The target was a phage tail domain-containing protein from Staphylococcaceae.

Target sequence: MSKKKMVKIFDNNISTVVTDTVGLKFLDAEEEDVEISTNAQSIQGTDGEIPGPINFGPFNLKLRFSYVASDIKDYNLFKTKLRNLFYKREYYYLTHSDSPGKKYAVHCNSCEIERLTSTFCVYEVTFNVYKGYSESLHETDEFSLSNGNFQFESGVLPDSNTAYRFNRAMFEVLNGSSDTINPRHRHKLKIIIRMTTDEGFRLVNKTTGDIFEYKSDLDVNRQMTIDGGYPYIQQNDKRTRCGRLTNHGIITLDPGINKFEVWGNFKNLDIQFIFPFIYR

Starting minibinder: HRRRSRSRSRYSPSEYAALRRKFFLLQLVYRSYRSDPDDDGYDEPELDELREALRELRRELRR

Here is the predicted structure of the unmutated complex.
Amino acid sequence: MSKKKMVKIFDNNISTVVTDTVGLKFLDAEEEDVEISTNAQSIQGTDGEIPGPINFGPFNLKLRFSYVASDIKDYNLFKTKLRNLFYKREYYYLTHSDSPGKKYAVHCNSCEIERLTSTFCVYEVTFNVYKGYSESLHETDEFSLSNGNFQFESGVLPDSNTAYRFNRAMFEVLNGSSDTINPRHRHKLKIIIRMTTDEGFRLVNKTTGDIFEYKSDLDVNRQMTIDGGYPYIQQNDKRTRCGRLTNHGIITLDPGINKFEVWGNFKNLDIQFIFPFIYR
Amino acid sequence: HRRRSRSRSRYSPSEYAALRRKFFLLQLVYRSYRSDPDDDGYDEPELDELREALRELRRELRR
């Protein structure tokens, strides 16, 4: 059994275990229902203004902490300490022990106090999860299925052959998420491709029908990266947009197994899929 | 105890909701302190305070 309940906040530069604060105990976490973002039903437009389907908006994540205080001044001083910890001008990730293997991209909305007795109080800290979903703690390039860094909500379990980097033209990609990974909704998906070809290739998700096509030459010294819907070629430290050489196709991943094929006249294929799972 | 129990005032819906919320929070705190993994369960005065508060609130919530 895990020892203490824990809450941690972090970004690229900072990592703080909130529950290491003396006197503070994490009680529970409550996720409020996802707010449906009425995509302002796009008034007819010619370019991406066409309304998409119903989108899920941000939701609130409430964390409750107890504290034992000696007096009213102690309550107020400690509330200030919590606000100094959580009220940042930058967004950050939050993890907590009640949902291990998940992280939430958040900002802090409020920190409210409830006095319960003469000595006990509860701080209720409300975070806005602005992406509208939680993510797996790690992405597929830091693959570790055995230690709980991933939750599998697609109904398909990994096995010893589950991989996210391939050197063959036919392969499968497991999306352990409960929802489709779709760059059109700003979900993270990065596909890194190296090959030698004089005329290009097609990357086909047979499960979804998605096709990405590149219509020019490529060699192993030039790495193509498809970052969501934006392809570019990188050589050394320089990036060159290559979207004009493509069909502008967007690759998505349905929950569960996605069957891929790479079509074309090429050799030395190396393809890698990097994404977090997302959970609702 | 229940002098004029038939005329006892009841809380408004919002007041009742606030009492239920306080009861819920007290239960969370009580369970947390009782099950503390450091297990120094020798903070009996603090646990007794929580138990008493829970009993008082339970009475208020039932009528």

All structures and outcomes below were computed, and none was measured in an experiment.

## Variant 1: positions 22, 36, 37

The binder's mutations were Lys22 to Leu, Asp36 to Thr and Pro37 to Val. Lys22 had rested against target Leu116, Asp36 had formed a salt bridge with target Lys25, and Pro37 had made no lasting contact.

Predicted binding deteriorated sharply against the starting design, which remained the current lead. No reliable complex emerged, so losing the salt bridge was only one possible cause.

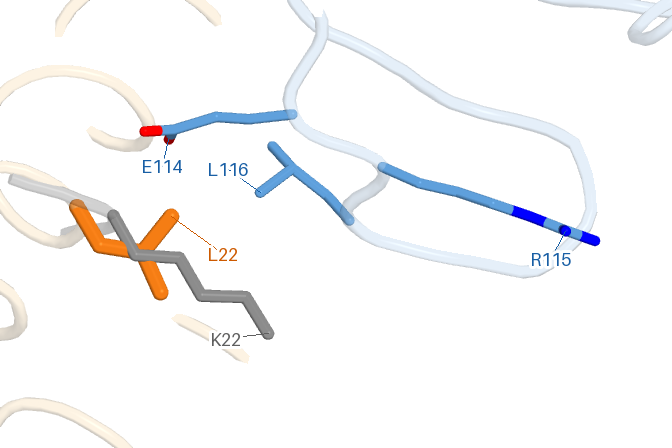
Lys22 to Leu near target Glu114, Arg115 and Leu116, with old side chains gray, new ones orange and target residues blue. Throughout, dashed lines are the polar contacts of just the one model drawn; the text follows the consensus of the predictions, so the two can differ.

## Variant 2: positions 26, 33, 38

This variant changed Leu26 to Lys, Tyr33 to Val and Asp38 to Gly. On the target, Leu26 had contacted Leu116, Tyr33 had spanned Lys25, Val68 and Phe120, and Asp38 had grazed Lys4.

Its modelled binding was weaker than the current lead's. Lys26 hydrogen-bonded to target Leu116's backbone, but Val33 reached only Phe120 and Gly38 lost contact. Thinner packing may have contributed.

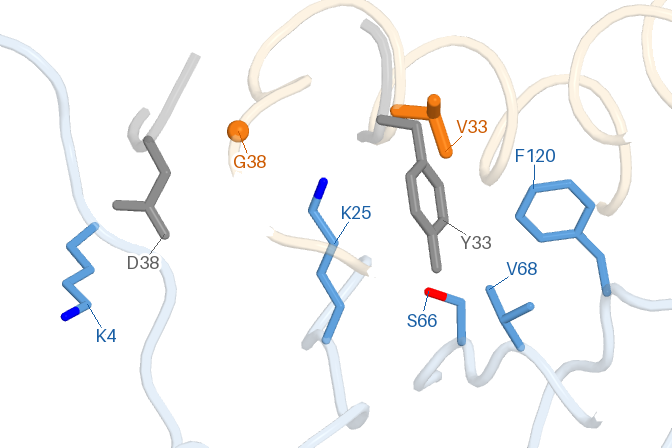
Tyr33 to Val and Asp38 to Gly near target Lys4, Lys25, Val68 and Phe120.

## Variant 3: positions 21, 33, 49

The mutations were Arg21 to Glu, Tyr33 to Pro and Glu49 to Ala. Arg21 had bridged to target Glu114 and Glu124, close to the like-charged Arg64. Tyr33 had covered target Lys25, Val68 and Phe120, and Glu49 had hydrogen-bonded to the target's Thr117–Thr119 loop.

Engagement was predicted to be severely impaired. Glu21 faced negative target Glu124, Pro33 lost contact and Ala49 only brushed the loop. Charge repulsion and a helix-breaking proline were both plausible causes.

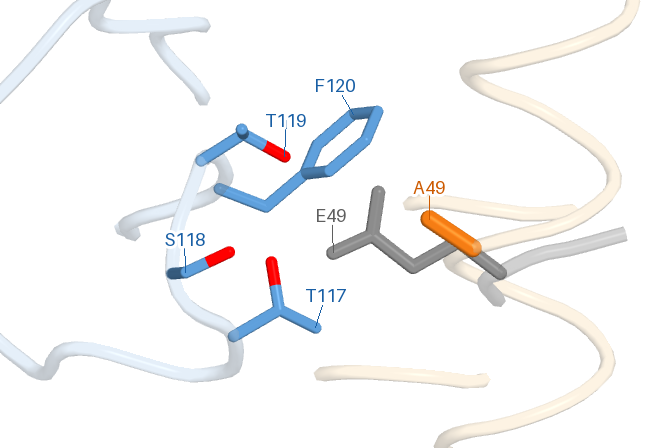
Glu49 to Ala beside target Thr117, Ser118, Thr119 and Phe120.

## Variant 4: positions 22, 28, 38

Here the mutations were Lys22 to Met, Leu28 to Tyr and Asp38 to Ser. The old residues had met target Leu116, Asp28 and, faintly, Lys4, respectively.

The interface was computed to bind far worse, with no dependable placement of the binder. The bulkier Tyr28 might have fitted poorly, but there were no contacts to confirm it.

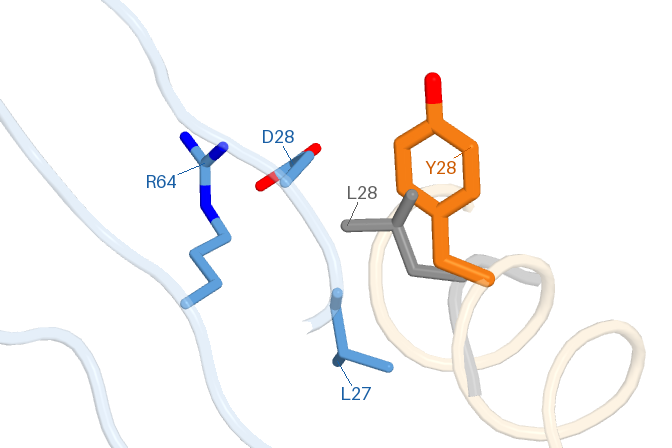
Leu28 to Tyr near target Leu27, Asp28 and Arg64.

## Variant 5: positions 21, 22, 32

This variant combined Arg21 to Tyr, Lys22 to Tyr and Ser32 to Trp. On the target, Arg21 had paired with Glu114 and Glu124, Lys22 had touched Leu116, and Ser32 had skimmed Lys25 and Leu27.

The binder was expected to bind worse. Yet Tyr21 hydrogen-bonded to target Arg64 and Glu124, Tyr22 bonded to target Leu116's backbone, and Trp32 lay against target Lys25 and Leu27. These contacts did not explain the decline.

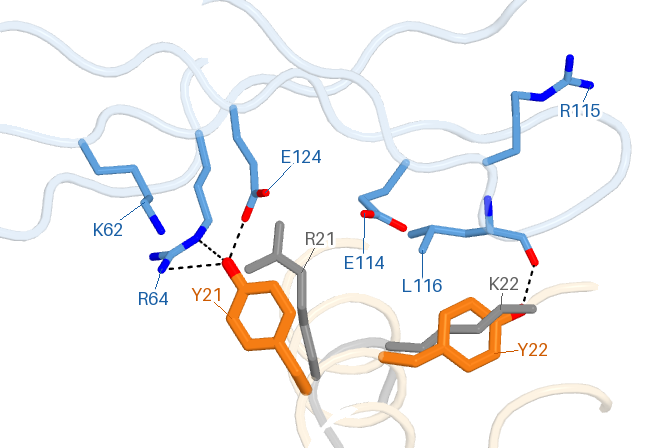
Arg21 to Tyr and Lys22 to Tyr near target Arg64, Glu114, Leu116 and Glu124.

## Variant 6: positions 28, 29, 46

The mutations were Leu28 to Gln, Val29 to Leu and Glu46 to Asp. Leu28 had contacted target Asp28, Val29 target Ser66 and Phe120, and Glu46 target Phe120.

In the model, this looked like a worse binder than the current lead. Gln28 hydrogen-bonded to target Asp28 and Leu29 reached more hydrophobic residues, but the shorter Asp46 hardly met target Phe120. Aspartate also favors helices less than glutamate, which may have mattered in the binder's second helix.

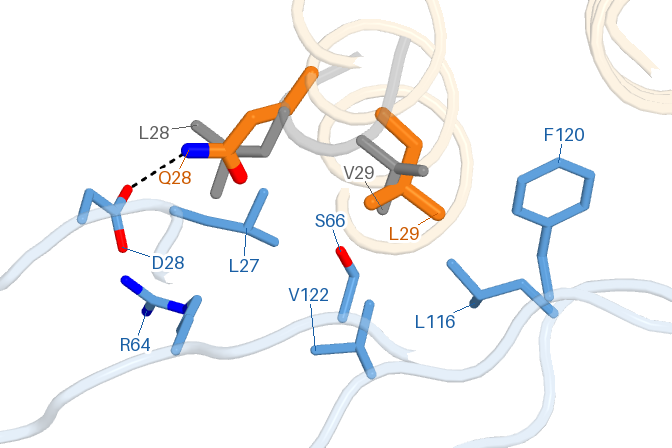
Val29 to Leu and Leu28 to Gln near target Leu27, Asp28, Leu116 and Phe120.

## Variant 7: positions 22, 32, 49

This variant carried Lys22 to Arg, Ser32 to Thr and Glu49 to Lys. Lys22 had leaned on target Leu116, Ser32 had grazed target Lys25 and Leu27, and Glu49 had bonded to target Thr117–Thr119.

Predicted binding remained comparable, and the current lead stayed. Arg22 hydrogen-bonded to the backbone of target Arg115 and Leu116, Thr32 packed against target Leu27, and Lys49 left the interface. Either Glu49's bonds were dispensable or the gains offset them.

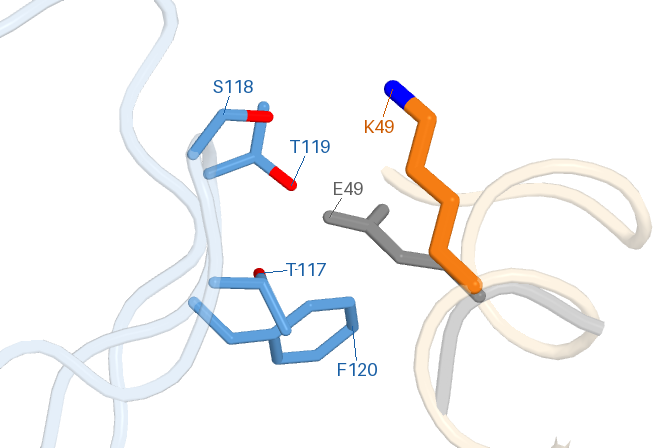
Glu49 to Lys beside target Thr117, Ser118, Thr119 and Phe120.

## Variant 8: positions 21, 24, 49

The mutations were Arg21 to Phe, Phe24 to Gln and Glu49 to Lys. Arg21 had bridged to target Glu114 and Glu124, Phe24 had lain against target Arg64, and Glu49 had bonded to target Thr117–Thr119.

Modelled binding was far weaker than the current lead's, with no credible complex. Since variant 7 had tolerated Lys49, the likelier causes were the lost polar group at 21 or the lost ring at 24.

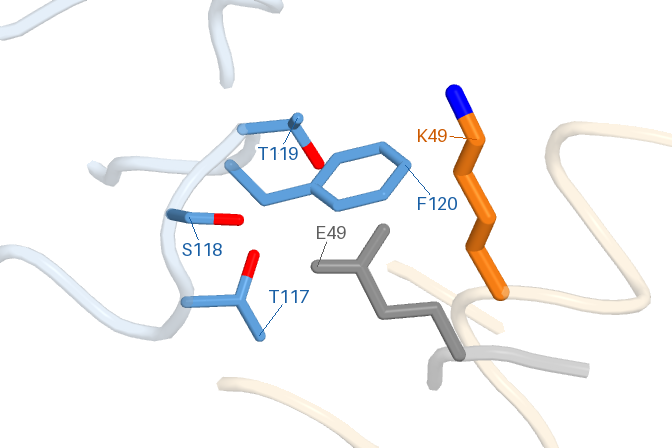
Glu49 to Lys with target Thr117 through Phe120.

## Variant 9: positions 21, 22, 46

This variant changed Arg21 to Met, Lys22 to Ile and Glu46 to Ile. On the target, Arg21 had paired with Glu114 and Glu124, Lys22 had touched Leu116, and Glu46 had touched Phe120.

Engagement was expected to be greatly impaired, and no trustworthy arrangement emerged. Methionine, like phenylalanine, may have left the charged target patch opposite position 21 without a hydrogen-bonding partner.

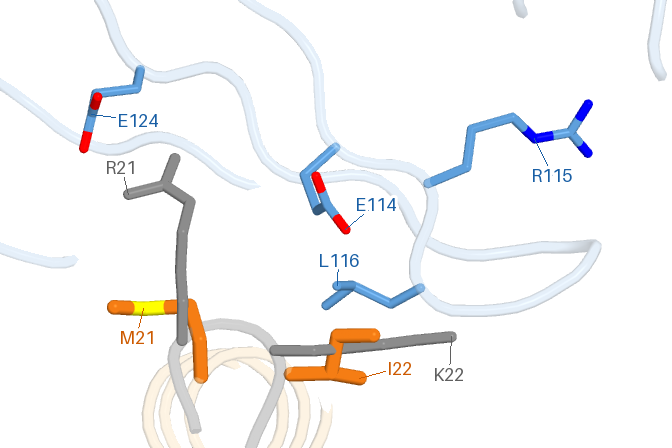
Lys22 to Ile and Arg21 to Met near target Glu114, Leu116 and Glu124.

## Variant 10: positions 33, 46, 50

The mutations were Tyr33 to Ile, Glu46 to Lys and Leu50 to Val. All three old residues had contacted target Phe120, with Tyr33 also reaching Lys25 and Val68.

The interface was computed to bind about the same, leaving the current lead in place. All three replacements still met target Phe120, and Lys46 picked up Val68. Position 46 seemed to need reach more than a particular charge.

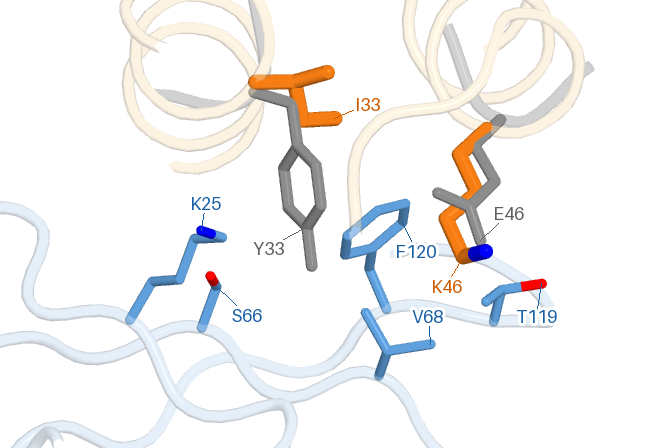
Tyr33 to Ile and Glu46 to Lys near target Lys25, Val68 and Phe120.

## Variant 11: positions 24, 36, 50

This variant combined Phe24 to Arg, Asp36 to Gln and Leu50 to Trp. The old residues had engaged target Arg64, Lys25 and Phe120, respectively.

The binder was predicted to bind much worse. Trp50 stayed on target Phe120, but Gln36 traded the salt bridge for packing against target Lys5. Arg24 made no lasting contact, perhaps repelled by target Arg64.

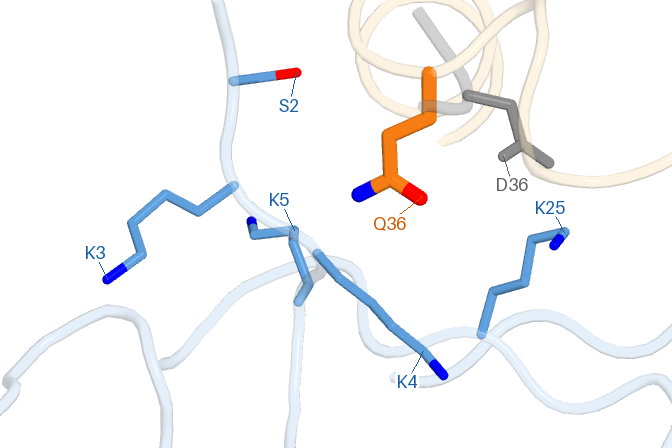
Asp36 to Gln near target Lys4, Lys5 and Lys25.

## Variant 12: positions 38, 46, 49

The mutations were Asp38 to Glu, Glu46 to Ile and Glu49 to Ser. Asp38 had brushed target Lys4, Glu46 and Glu49 had contacted target Phe120, and Glu49 had also bonded to the preceding loop.

Computationally, this looked neither better nor worse than the current lead, which was kept. Glu38 still grazed target Lys4, while Ile46 and Ser49 both met Phe120. Again the hydrogen bonds from position 49 appeared expendable.

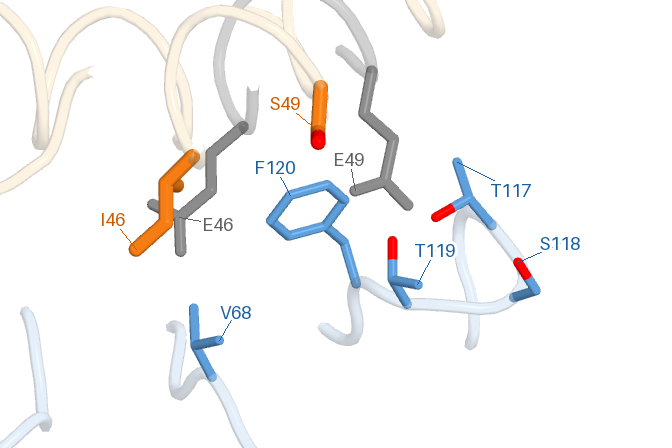
Glu49 to Ser and Glu46 to Ile near target Val68 and Thr117 through Phe120.

## Variant 13: positions 10, 21, 23

This variant carried Arg10 to Ile, Arg21 to Tyr and Phe23 to Leu. Only Arg21 had held steady contacts, bridging to target Glu114 and Glu124 while sitting near Arg64.

Predicted binding improved, and this became the current lead. Ile10 and Leu23 stayed off the target. Tyr21 packed against target Glu124 and hydrogen-bonded to both it and Arg64, plausibly relieving repulsion between the arginines. However, the same Tyr21 bonds had accompanied a decline in variant 5, and no variant tested it alone.

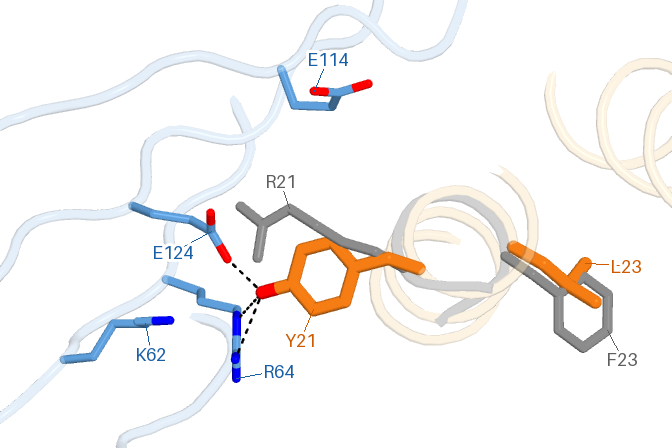
Arg21 to Tyr and Phe23 to Leu, with target Arg64, Glu114 and Glu124.

## Variant 14: positions 13, 39, 43

The mutations were Pro13 to Ala, Asp39 to Glu and Asp43 to Tyr. In the current lead, Asp39 had formed a salt bridge with target Lys25, and the other two had no steady contacts.

Modelled binding was stronger, so this variant became the current lead. Ala13 stayed clear and Glu39 only skimmed target Lys25, but Tyr43, in a binder loop, packed against target Val68. Binder Leu47 also gained contact with target Phe120. Fuller coverage of this hydrophobic patch may have outweighed the lost polar bonds.

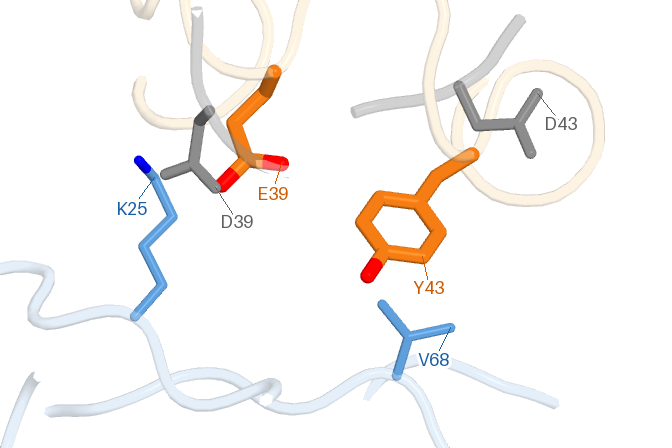
Asp39 to Glu and Asp43 to Tyr near target Lys25 and Val68.

## Variant 15: positions 25, 36, 46

This variant changed Leu25 to Ala, Asp36 to Asn and Glu46 to Asp. On the target, Leu25 had contacted Glu114 and Leu116, Asp36 had bridged to Lys25, and Glu46 had covered Val68, Thr119 and Phe120.

Engagement was predicted to be heavily impaired. Ala25 kept only target Leu116, while neutral Asn36 and short Asp46 scarcely touched their partners. Losses at three sites probably added up.

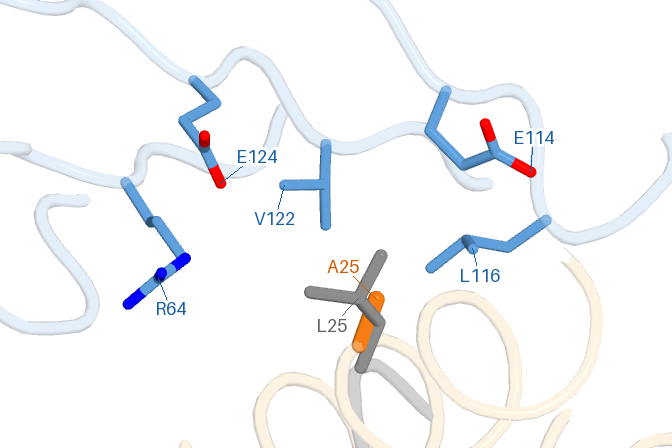
Leu25 to Ala near target Glu114, Leu116 and Val122.

## Variant 16: positions 32, 46, 47

The mutations were Ser32 to Asp, Glu46 to Asp and Leu47 to Lys. Ser32 had grazed target Lys25 and Leu27, Glu46 had covered target Val68, Thr119 and Phe120, and Leu47 had met target Phe120.

The interface was computed to bind far worse. Asp32 gained a salt bridge with target Lys25, but Asp46 and Lys47 both lost contact. The new charge pair apparently could not replace the packing around Phe120.

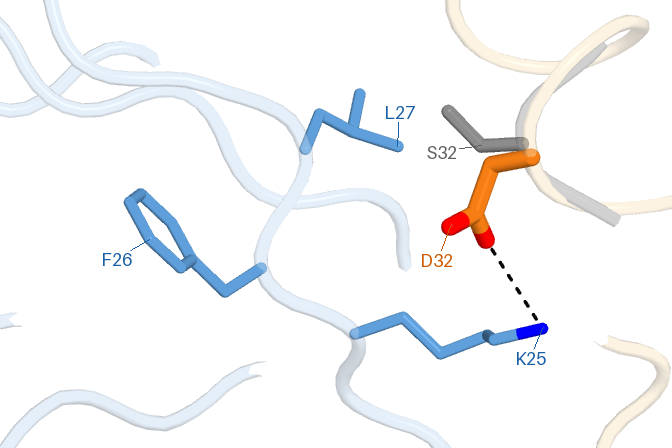
Ser32 to Asp near target Lys25, Phe26 and Leu27.

## What the predictions favored

Variant 14 was the best design, predicted to bind far better than the start. It carried Arg10 to Ile, Pro13 to Ala, Arg21 to Tyr, Phe23 to Leu, Asp39 to Glu and Asp43 to Tyr.

Final sequence: HRRRSRSRSIYSASEYAALRYKLFLLQLVYRSYRSDPDEDGYYEPELDELREALRELRRELRR

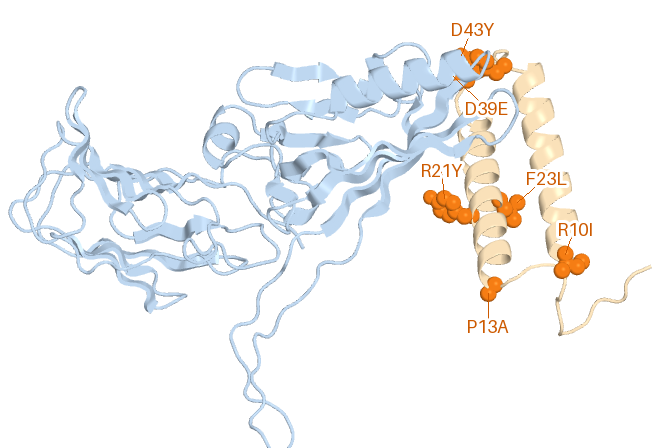
The final complex, with the target pale blue, the binder pale orange and mutated side chains as orange spheres.

Every variant combined mutations, so preferences at single positions remained inferences. The predictions favored covering target Leu116, Phe120 and Val68 with the binder's Leu25, Leu26, Val29, Tyr33, Tyr43, Leu47 and Leu50, while Leu28 lay against target Leu27 and Asp28. At the charged sites, they favored a hydrogen-bonding tyrosine at 21 between target Arg64 and Glu124, the Phe24 ring against Arg64, and an acidic Asp36 opposite target Lys25. Position 22 suited lysine or arginine, 46 accepted glutamate, lysine or isoleucine, and 49 could spare its hydrogen bonds.

The changes to avoid, seen only in variants with poorer predicted binding, were acidic or purely nonpolar residues at 21, hydrophobic residues at 22, proline at 33, aspartate at 46, and the replacements tried for Phe24, Leu28 and Asp36.